# Fitting a two-helix minibinder to a pentatricopeptide repeat protein

How do you grip a helical surface where leucines, valines and a tyrosine lie among serines and charged side chains? A binder has to shield the greasy groups from water without stranding the polar ones. That is the problem posed by this site on a pentatricopeptide repeat-containing protein from Acereae.

The target sequence, possibly one domain of the full protein: MESLNVEPNEITLVHVLVACARSRDLGIALVDMYAKSGDAESARKVFSDLKTKDIMAWTSMIIGLAMHGHGEEALSTFKRMQEDASVSPDPITYIGVLCACSHVGLVEVLRRVKDTSLR

The starting minibinder, 69 residues long: MAGEKEMAVVDEVLEEVEELFREVLESMAAHSKDPKEKERLKRIAEELLRNLRRRVEEEVEEIIERRRQ

Modelled complex:
Amino acid sequence: MESLNVEPNEITLVHVLVACARSRDLGIALVDMYAKSGDAESARKVFSDLKTKDIMAWTSMIIGLAMHGHGEEALSTFKRMQEDASVSPDPITYIGVLCACSHVGLVEVLRRVKDTSLR
Amino acid sequence: MAGEKEMAVVDEVLEEVEELFREVLESMAAHSKDPKEKERLKRIAEELLRNLRRRVEEEVEEIIERRRQ
Repeated sequence: MESLNVEPNEITLVHVLVACARSRDLGIALVDMYAKSGDAESARKVFSDLKTKDIMAWTSMIIGLAMHGHGEEALSTFKRMQEDASVSPDPITYIGVLCACSHVGLVEVLRRVKDTSLR
Repeated sequence: MAGEKEMAVVDEVLEEVEELFREVLESMAAHSKDPKEKERLKRIAEELLRNLRRRVEEEVEEIIERRRQ
């Protein structure tokens, strides 16, 4: 066995183990872990590779994107979830969508205020 | 007077966010008829909007103050 470099840190491994205990699907657990840590690129890769996307995978993506500055992508992800007849949003999903709306609003205010002040 | 334009933008955008919240709540109501769930989500939306207004006002007031210096 080669020496192991734990450069994804021990915190990352703990999050994966906790998610695995809760979801029983490693792919879904990884989406949840990456989304909660703010690693949208990794979350997106794992999410796109999932053969089936259950409510936890969709909701974890939406919440993670919303909480880490990707509000518009979170809303786009929600629209895709609504188009998927195999799943239905639950109350946790809708909380994530509201968070995404809130973040989009913050960004839009700051953008428009900067424009107003220039003119 | 000072900052009136900036605060008008705040009000406009917050109205737009409130409309989005309303659309989300209507979508939830279409999927669930449980009034307890609807009321819970409505209360969360109200708290999120209140927090957003506070956060936005703080950020915008900082911008206005920096421009005076």

Every structure and binding outcome here comes from computational prediction rather than measurement. Each round mutates the best design so far, the incumbent. Target residues are always labelled as such, and all others belong to the binder.

## Round 1: What does E12N do in the first helix?

Result: The mutation is predicted to be neutral, and the starting design stays.

Glu12 only grazes target Arg112, and the shorter, uncharged Asn12 finds no lasting partner. The negative charge at this position apparently contributes little.

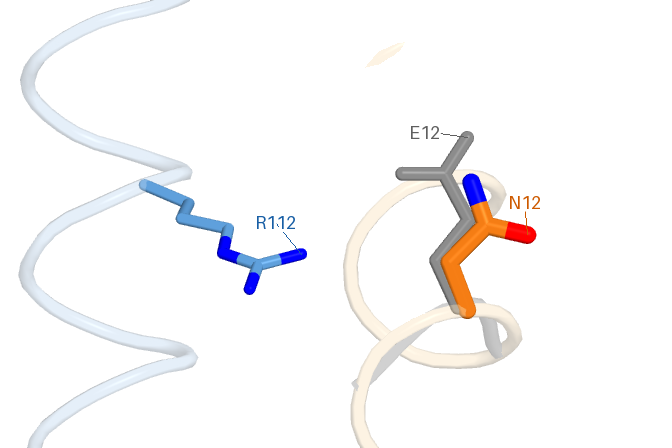
E12N beside target Arg112, with the old side chain in gray, the new one in orange and the target in blue. Only one of the repeated predictions is pictured each time, with dashes for its possible hydrogen bonds; some don't hold up in repeat predictions, and the text doesn't count them.

## Round 2: How do E6Q and I63M fare together?

Result: Predicted affinity falls sharply, so both are discarded.

Gln6 keeps the contact Glu6 has with target Val113 and adds a hydrogen bond to target Ser117, while Arg67 loses its own bond to that serine. Met63, more flexible than isoleucine, reaches target Lys114 as well as Val113. These contacts don't explain so large a drop, and neither mutation can be singled out.

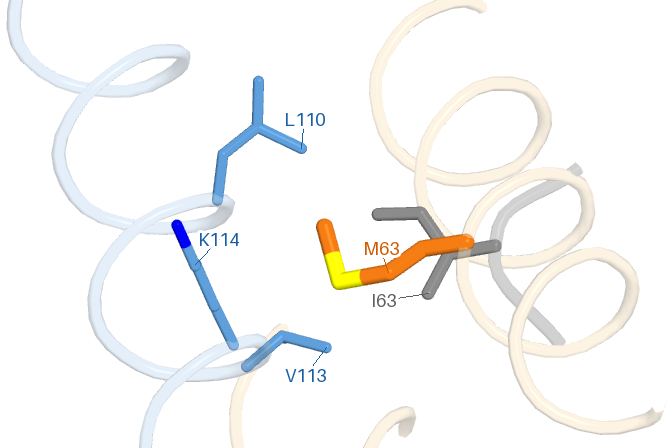
I63M with target Leu110, Val113 and Lys114.

## Round 3: What about V24N with L52F?

Result: The pair is predicted to be strongly deleterious and is dropped.

In the incumbent, Val24 nestles among target Tyr94, Val97 and Leu98, while Leu52 rests on target Ser102 and Leu106. The mutant cannot be placed reliably on the target. A polar amide in a greasy patch could be responsible, as could an oversized ring.

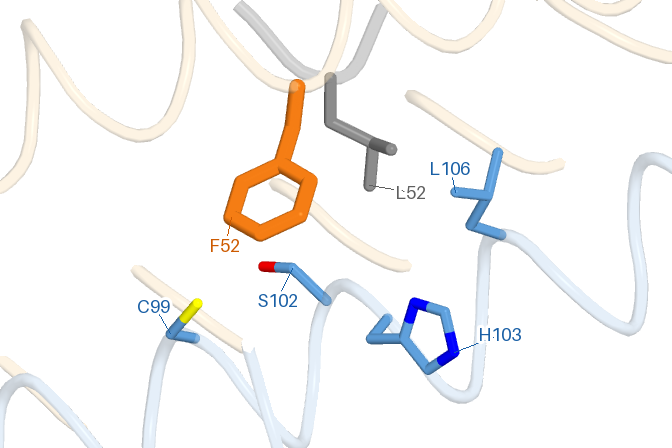
L52F with target Cys99, Ser102, His103 and Leu106.

## Round 4: What does R67Y do near the C-terminus?

Result: It is predicted to impair binding, so Arg67 stays.

The arginine lies against target Ser117 and hydrogen-bonds to it. Tyr67 touches target Ser117 and Leu118 without that bond. A rigid aromatic ring may suit this end of the interface poorly, though the contacts don't settle the cause.

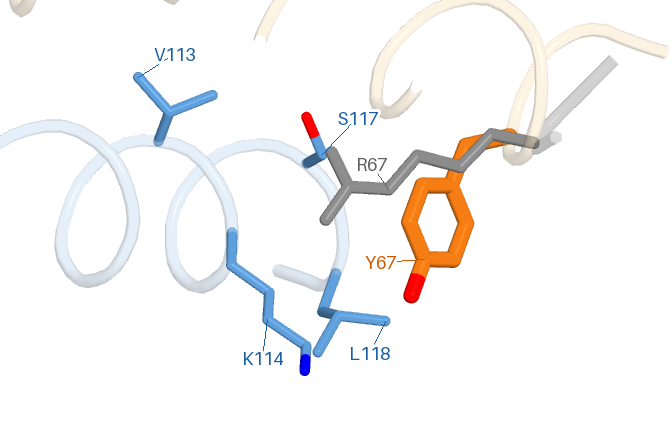
R67Y near target Val113, Lys114, Ser117 and Leu118.

## Round 5: How does the first helix respond to V17L?

Result: Predicted affinity falls steeply, and the incumbent stands.

Val17 just brushes target Cys101 and Gly105, and with leucine there is no trustworthy model of the complex. Glycine lets a neighbouring helix approach closely, so there may be little room here for a longer side chain.

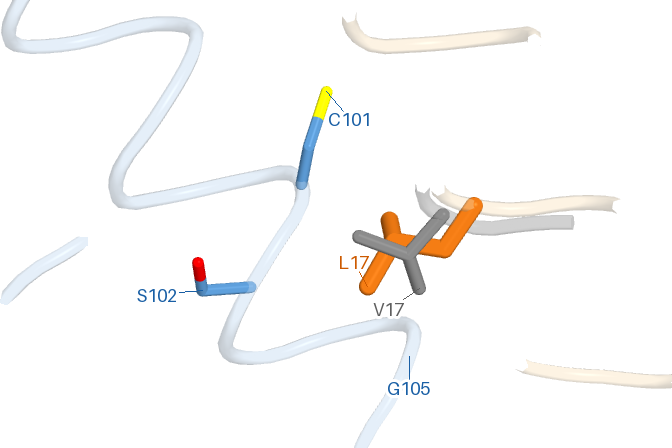
V17L alongside target Cys101, Ser102 and Gly105.

## Round 6: What comes of S27D, late in the first helix?

Result: The mutation is predicted to be beneficial, and it enters the incumbent.

Ser27 hydrogen-bonds to target Gln82 and Tyr94, with a backbone hydrogen bond to the tyrosine too. Asp27 preserves all of this and also presses against target Tyr94. Its carboxylate is plausibly a better acceptor for the amide and hydroxyl at this polar spot.

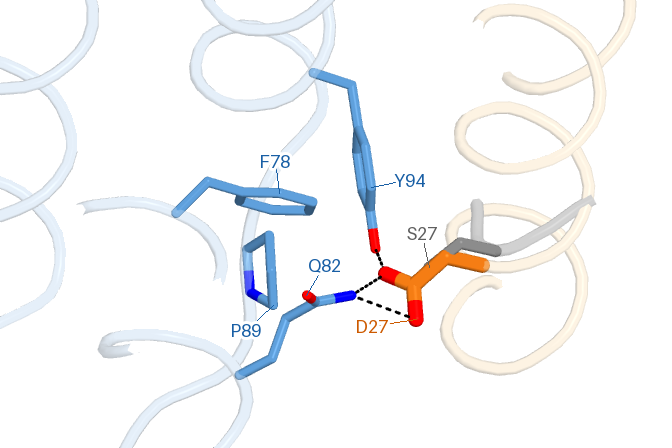
S27D among target Phe78, Gln82, Pro89 and Tyr94.

## Round 7: Where do E37T and V60G lead?

Result: Together they are predicted to impair binding severely, and neither is kept.

Thr37 touches target Pro91 just as Glu37 does. Gly60, however, gives up valine's hold on target Val113, and Ile63 slips off the same residue. Glycine removes nonpolar surface and tends to loosen helices, making it the likelier cause, although it is not tested alone.

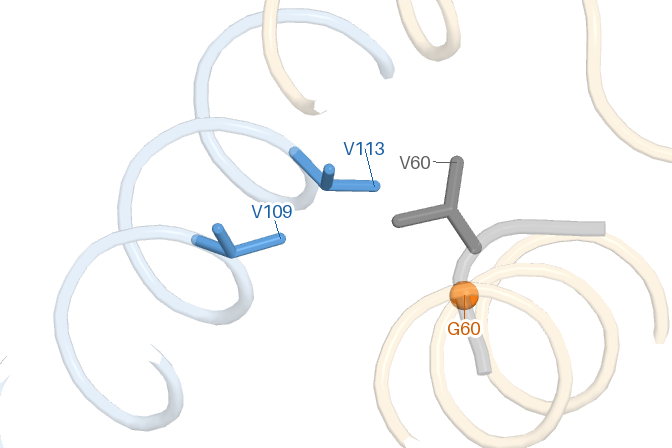
V60G opposite target Val109 and Val113.

## Round 8: What happens with V17Q and R67H?

Result: The combination is predicted to be highly deleterious and is set aside.

Gln17 goes beyond valine's light touch, bonding to the backbone of target Cys101 and leaning on target Gly105, which Val13 no longer contacts. His67 stays against target Ser117 without arginine's hydrogen bond. Crowding at position 17 would fit round 5, but the histidine may share the blame.

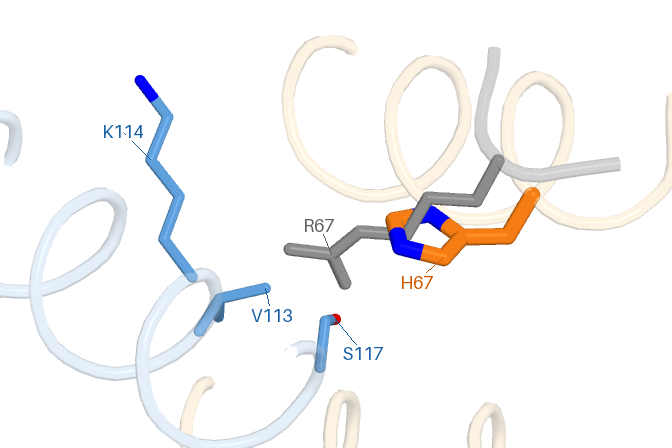
R67H with target Val113, Lys114 and Ser117.

## Round 9: What is the effect of F21M plus S32I?

Result: Predicted affinity rises, and both mutations join Asp27 in the incumbent.

Flexible Met21 retains phenylalanine's contacts with target Leu98 and Cys101 and adds target Ser102. In the loop, Ser32 has no stable partner, whereas Ile32 covers target Asp90, Pro91 and Tyr94. Nearby, His31 settles against target Pro89 and Tyr94, and Leu41 trades target Leu98 for Pro91. A larger nonpolar cluster is a reasonable explanation, but the credit belongs to the pair.

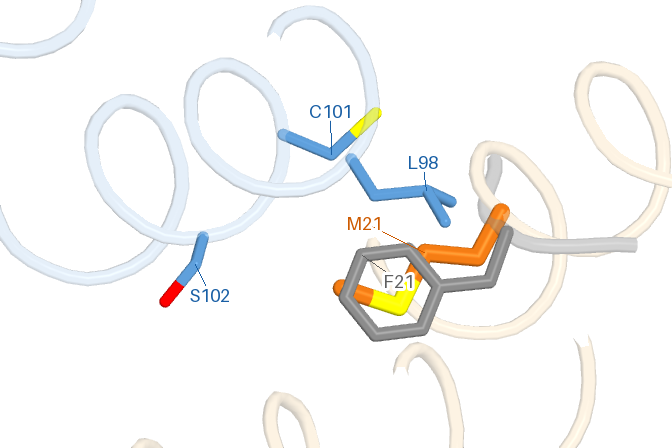
F21M beside target Leu98, Cys101 and Ser102.

## Round 10: How does H31V play out at the end of the first helix?

Result: Predicted affinity is about level, so His31 remains.

Histidine touches target Pro89 and Tyr94 and hydrogen-bonds to the latter. Val31 keeps only the packing against the tyrosine, and Asp27 loses some of its contact there too. The histidine's hydrogen bond seems dispensable when a nonpolar group takes its place.

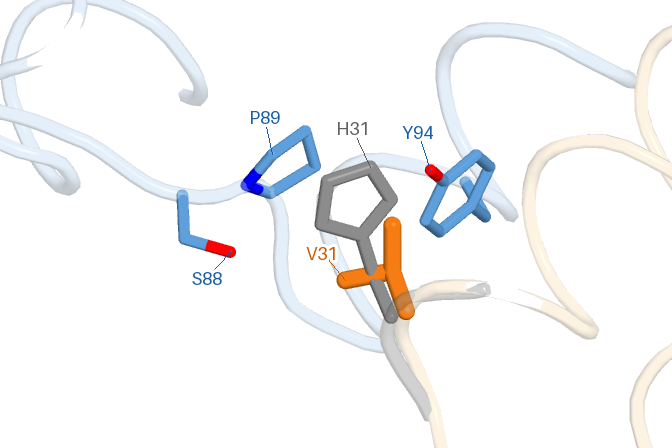
H31V near target Ser88, Pro89 and Tyr94.

## Round 11: What do two leucines, I63L and R67L, bring?

Result: The pair is predicted to be neutral and is not adopted.

Leu63 extends isoleucine's contact with target Val113 to target Leu110 and Lys114. Leu67 also meets that lysine, leaving target Ser117 to bond with Glu6 instead of Arg67. Touching more residues need not mean tighter predicted binding.

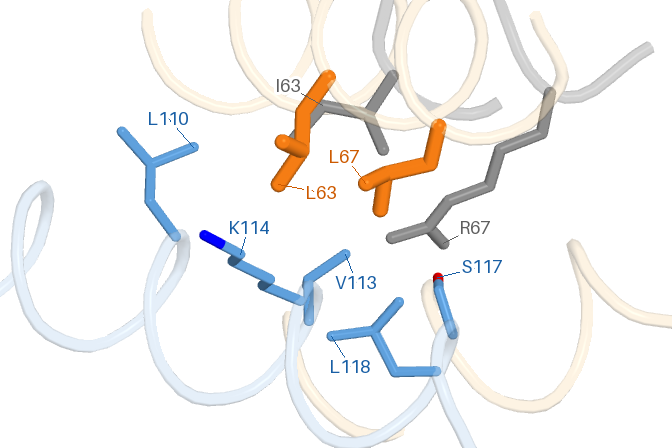
I63L and R67L with target Leu110, Val113, Lys114 and Ser117, the old binder superimposed on the new pose.

## Round 12: What does L52Q do midway along the second helix?

Result: This mutation is predicted to be deleterious, and Leu52 is retained.

Leucine spans target Ser102, Gly105 and Leu106. Gln52 contacts only the serine, hydrogen-bonding to its backbone, and Arg55 also loses target Leu106. The new bond probably cannot repay the lost nonpolar packing and the cost of pulling an amide out of water.

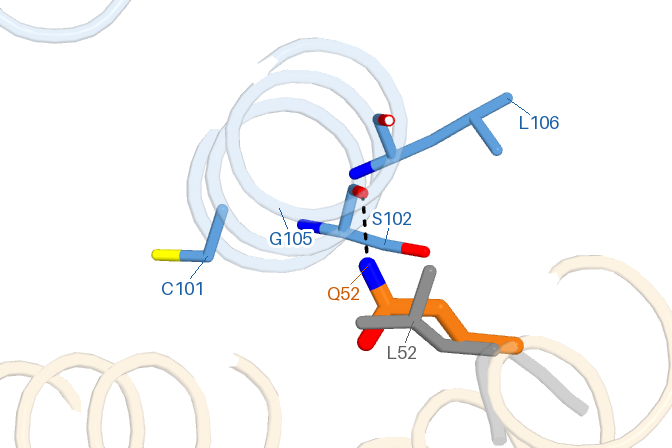
L52Q facing target Cys101, Ser102, Gly105 and Leu106.

## Round 13: And V56A, one turn further on?

Result: Predicted binding hardly changes, leaving the incumbent in place.

Val56 sits against target Leu106 and Val109. Alanine reaches only the latter, and Leu52 loses touch with target Ser102. A methyl group appears to be enough at this position.

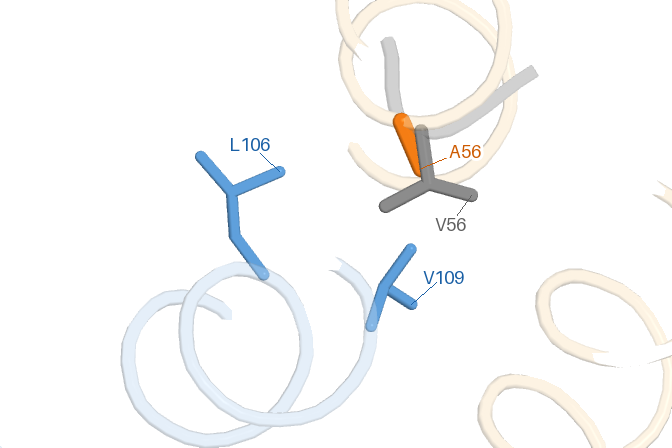
V56A with target Leu106 and Val109.

## Round 14: How does the second helix take A45I?

Result: It is predicted to impair binding greatly, so Ala45 stays.

Both side chains touch target Leu98, but with isoleucine, His31 and Leu41 lose their packing against target Tyr94, and Leu48 leaves target Cys99. The bulky, branched side chain may act as a wedge where alanine allows a close approach.

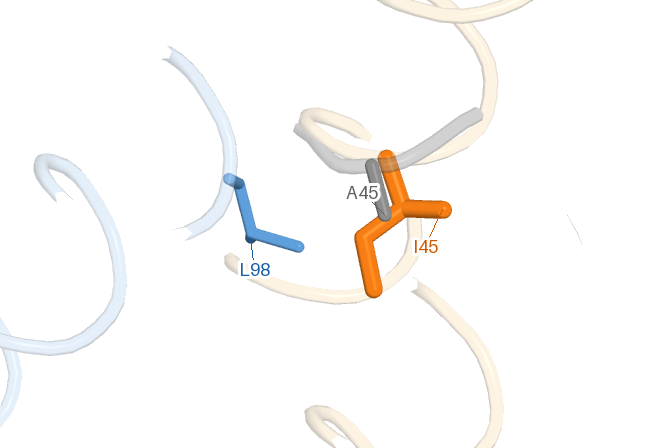
A45I next to target Leu98.

## Round 15: What follows from M28A in the first helix?

Result: The change is predicted to be neutral and is not carried forward.

Ala28 still touches target Tyr94, as methionine does, although His31, Ile32 and Leu41 each shed some packing nearby. With several residues surrounding that tyrosine, the long side chain may be largely redundant.

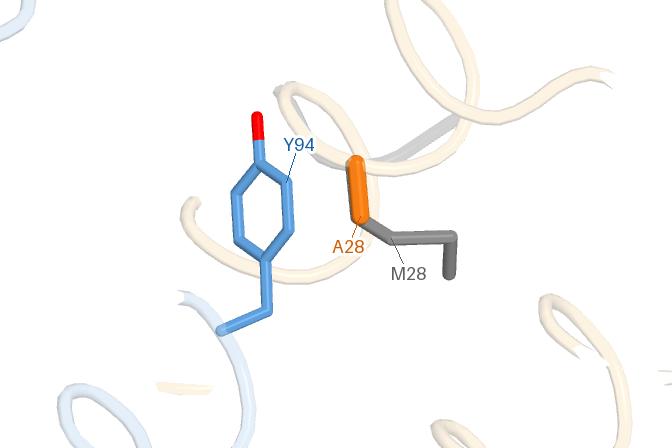
M28A beside target Tyr94.

## Round 16: What does R67L do alone?

Result: Predicted affinity holds roughly steady, and the incumbent keeps Arg67.

Leu67 only skims target Ser117, and Glu6 takes over the hydrogen bonding, as in round 11. The arginine's bond thus looks replaceable, which suggests that the penalty in round 4 involves something particular to tyrosine.

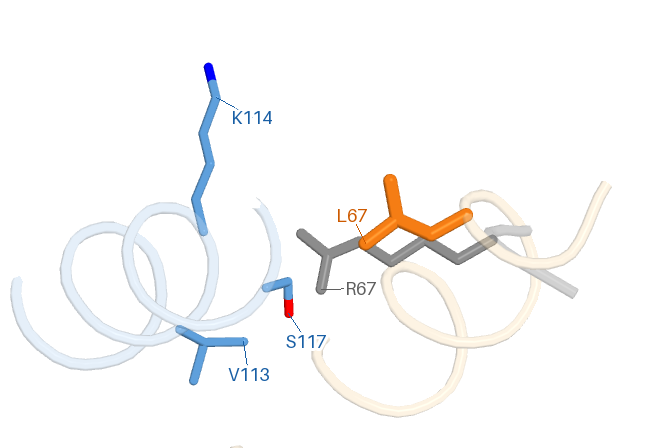
R67L near target Val113, Lys114 and Ser117.

## Round 17: What about L41V, early in the second helix?

Result: The predicted effect is neutral, and Leu41 stays.

Leucine reaches target Pro91, Tyr94 and Ile95, while the shorter valine meets only the proline. The extra reach seems to add little, perhaps because neighbours cover the same surface.

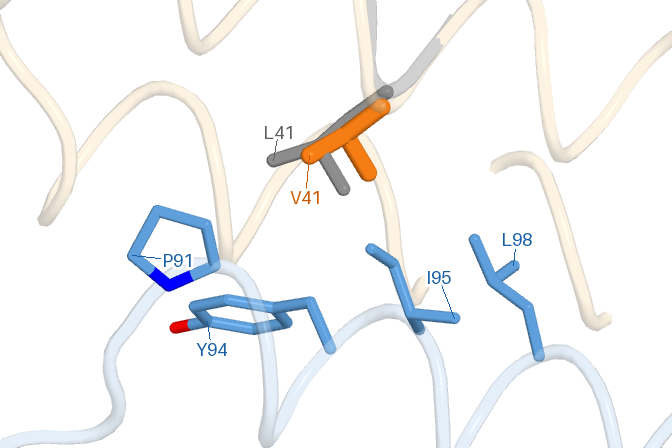
L41V with target Pro91, Tyr94, Ile95 and Leu98.

## Round 18: How do H31Y and R55D combine?

Result: Predicted affinity is much the same, so neither is taken up.

Tyr31 lies across target Ser88, Pro89 and Tyr94 but lacks histidine's hydrogen bond, and Asp27 again loses some contact with the target tyrosine. Asp55 abandons arginine's contact with target Leu106. Both positions may be tolerant, or their effects may cancel.

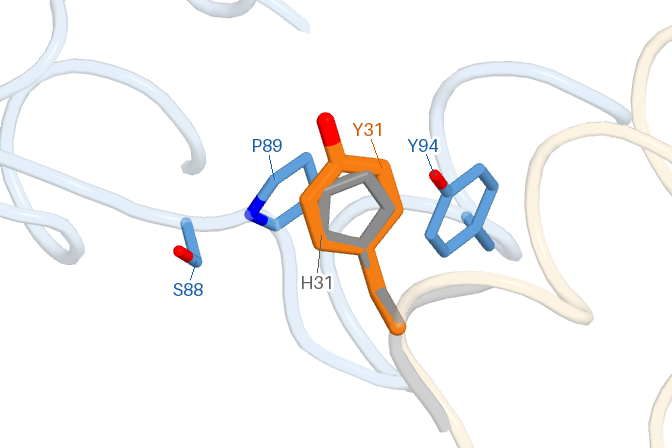
H31Y alongside target Ser88, Pro89 and Tyr94.

## Round 19: What happens when I44V accompanies V56A?

Result: The two are predicted to be neutral together, and the incumbent is unchanged.

Ile44 rests on target Ile95, whereas Val44 merely brushes target Leu98. Ala56 again keeps target Val109 and loses target Leu106, which Arg55 also releases. Both positions appear to accept a smaller nonpolar side chain.

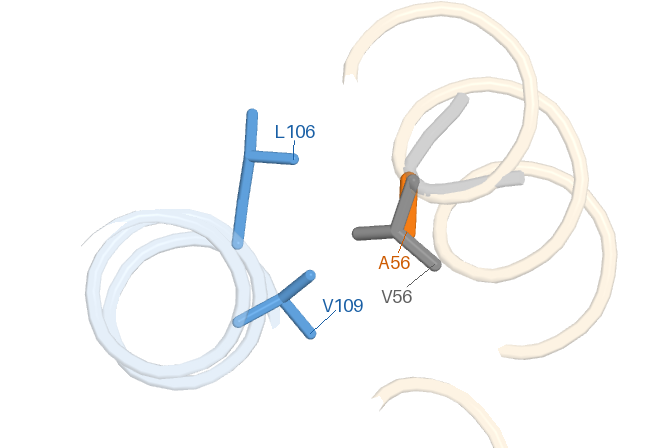
V56A opposite target Leu106 and Val109.

## What this target wants from a binder

The best design carries F21M, S27D and S32I. Its interface is modelled with confidence, and it is predicted to bind far better than the starting design.

Its sequence: MAGEKEMAVVDEVLEEVEELMREVLEDMAAHIKDPKEKERLKRIAEELLRNLRRRVEEEVEEIIERRRQ

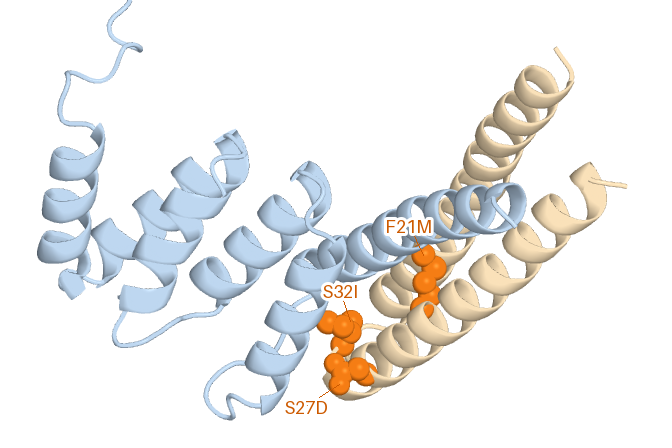
The final complex, with the target in pale blue, the binder in pale orange and the side chains from F21M, S27D and S32I as orange spheres.

The predictions favor a nonpolar face along target Leu98, Cys101, Leu106, Val109 and Val113. Met21, Val24, Leu48, Leu52 and Val60 supply much of it. The evidence is most direct for leucine at 52, since positions 21, 24 and 60 change only in paired mutations. Leu48 is untested, as is the salt bridge from Glu16 to target Arg112.

Around target Tyr94, they favor mixed chemistry: aspartate at 27 to accept hydrogen bonds from target Gln82 and Tyr94, and a hydrophobic loop residue, Ile32, in combination with Met21. Positions 28, 41, 44 and 56 tolerate smaller nonpolar side chains, 31 accepts valine, and 67 accepts leucine, all without a clear predicted gain.

The predictions argue against added bulk at Val17 and Ala45, a polar amide at 52 and tyrosine at 67. On less direct evidence, they also discourage asparagine at 24 and glycine at 60.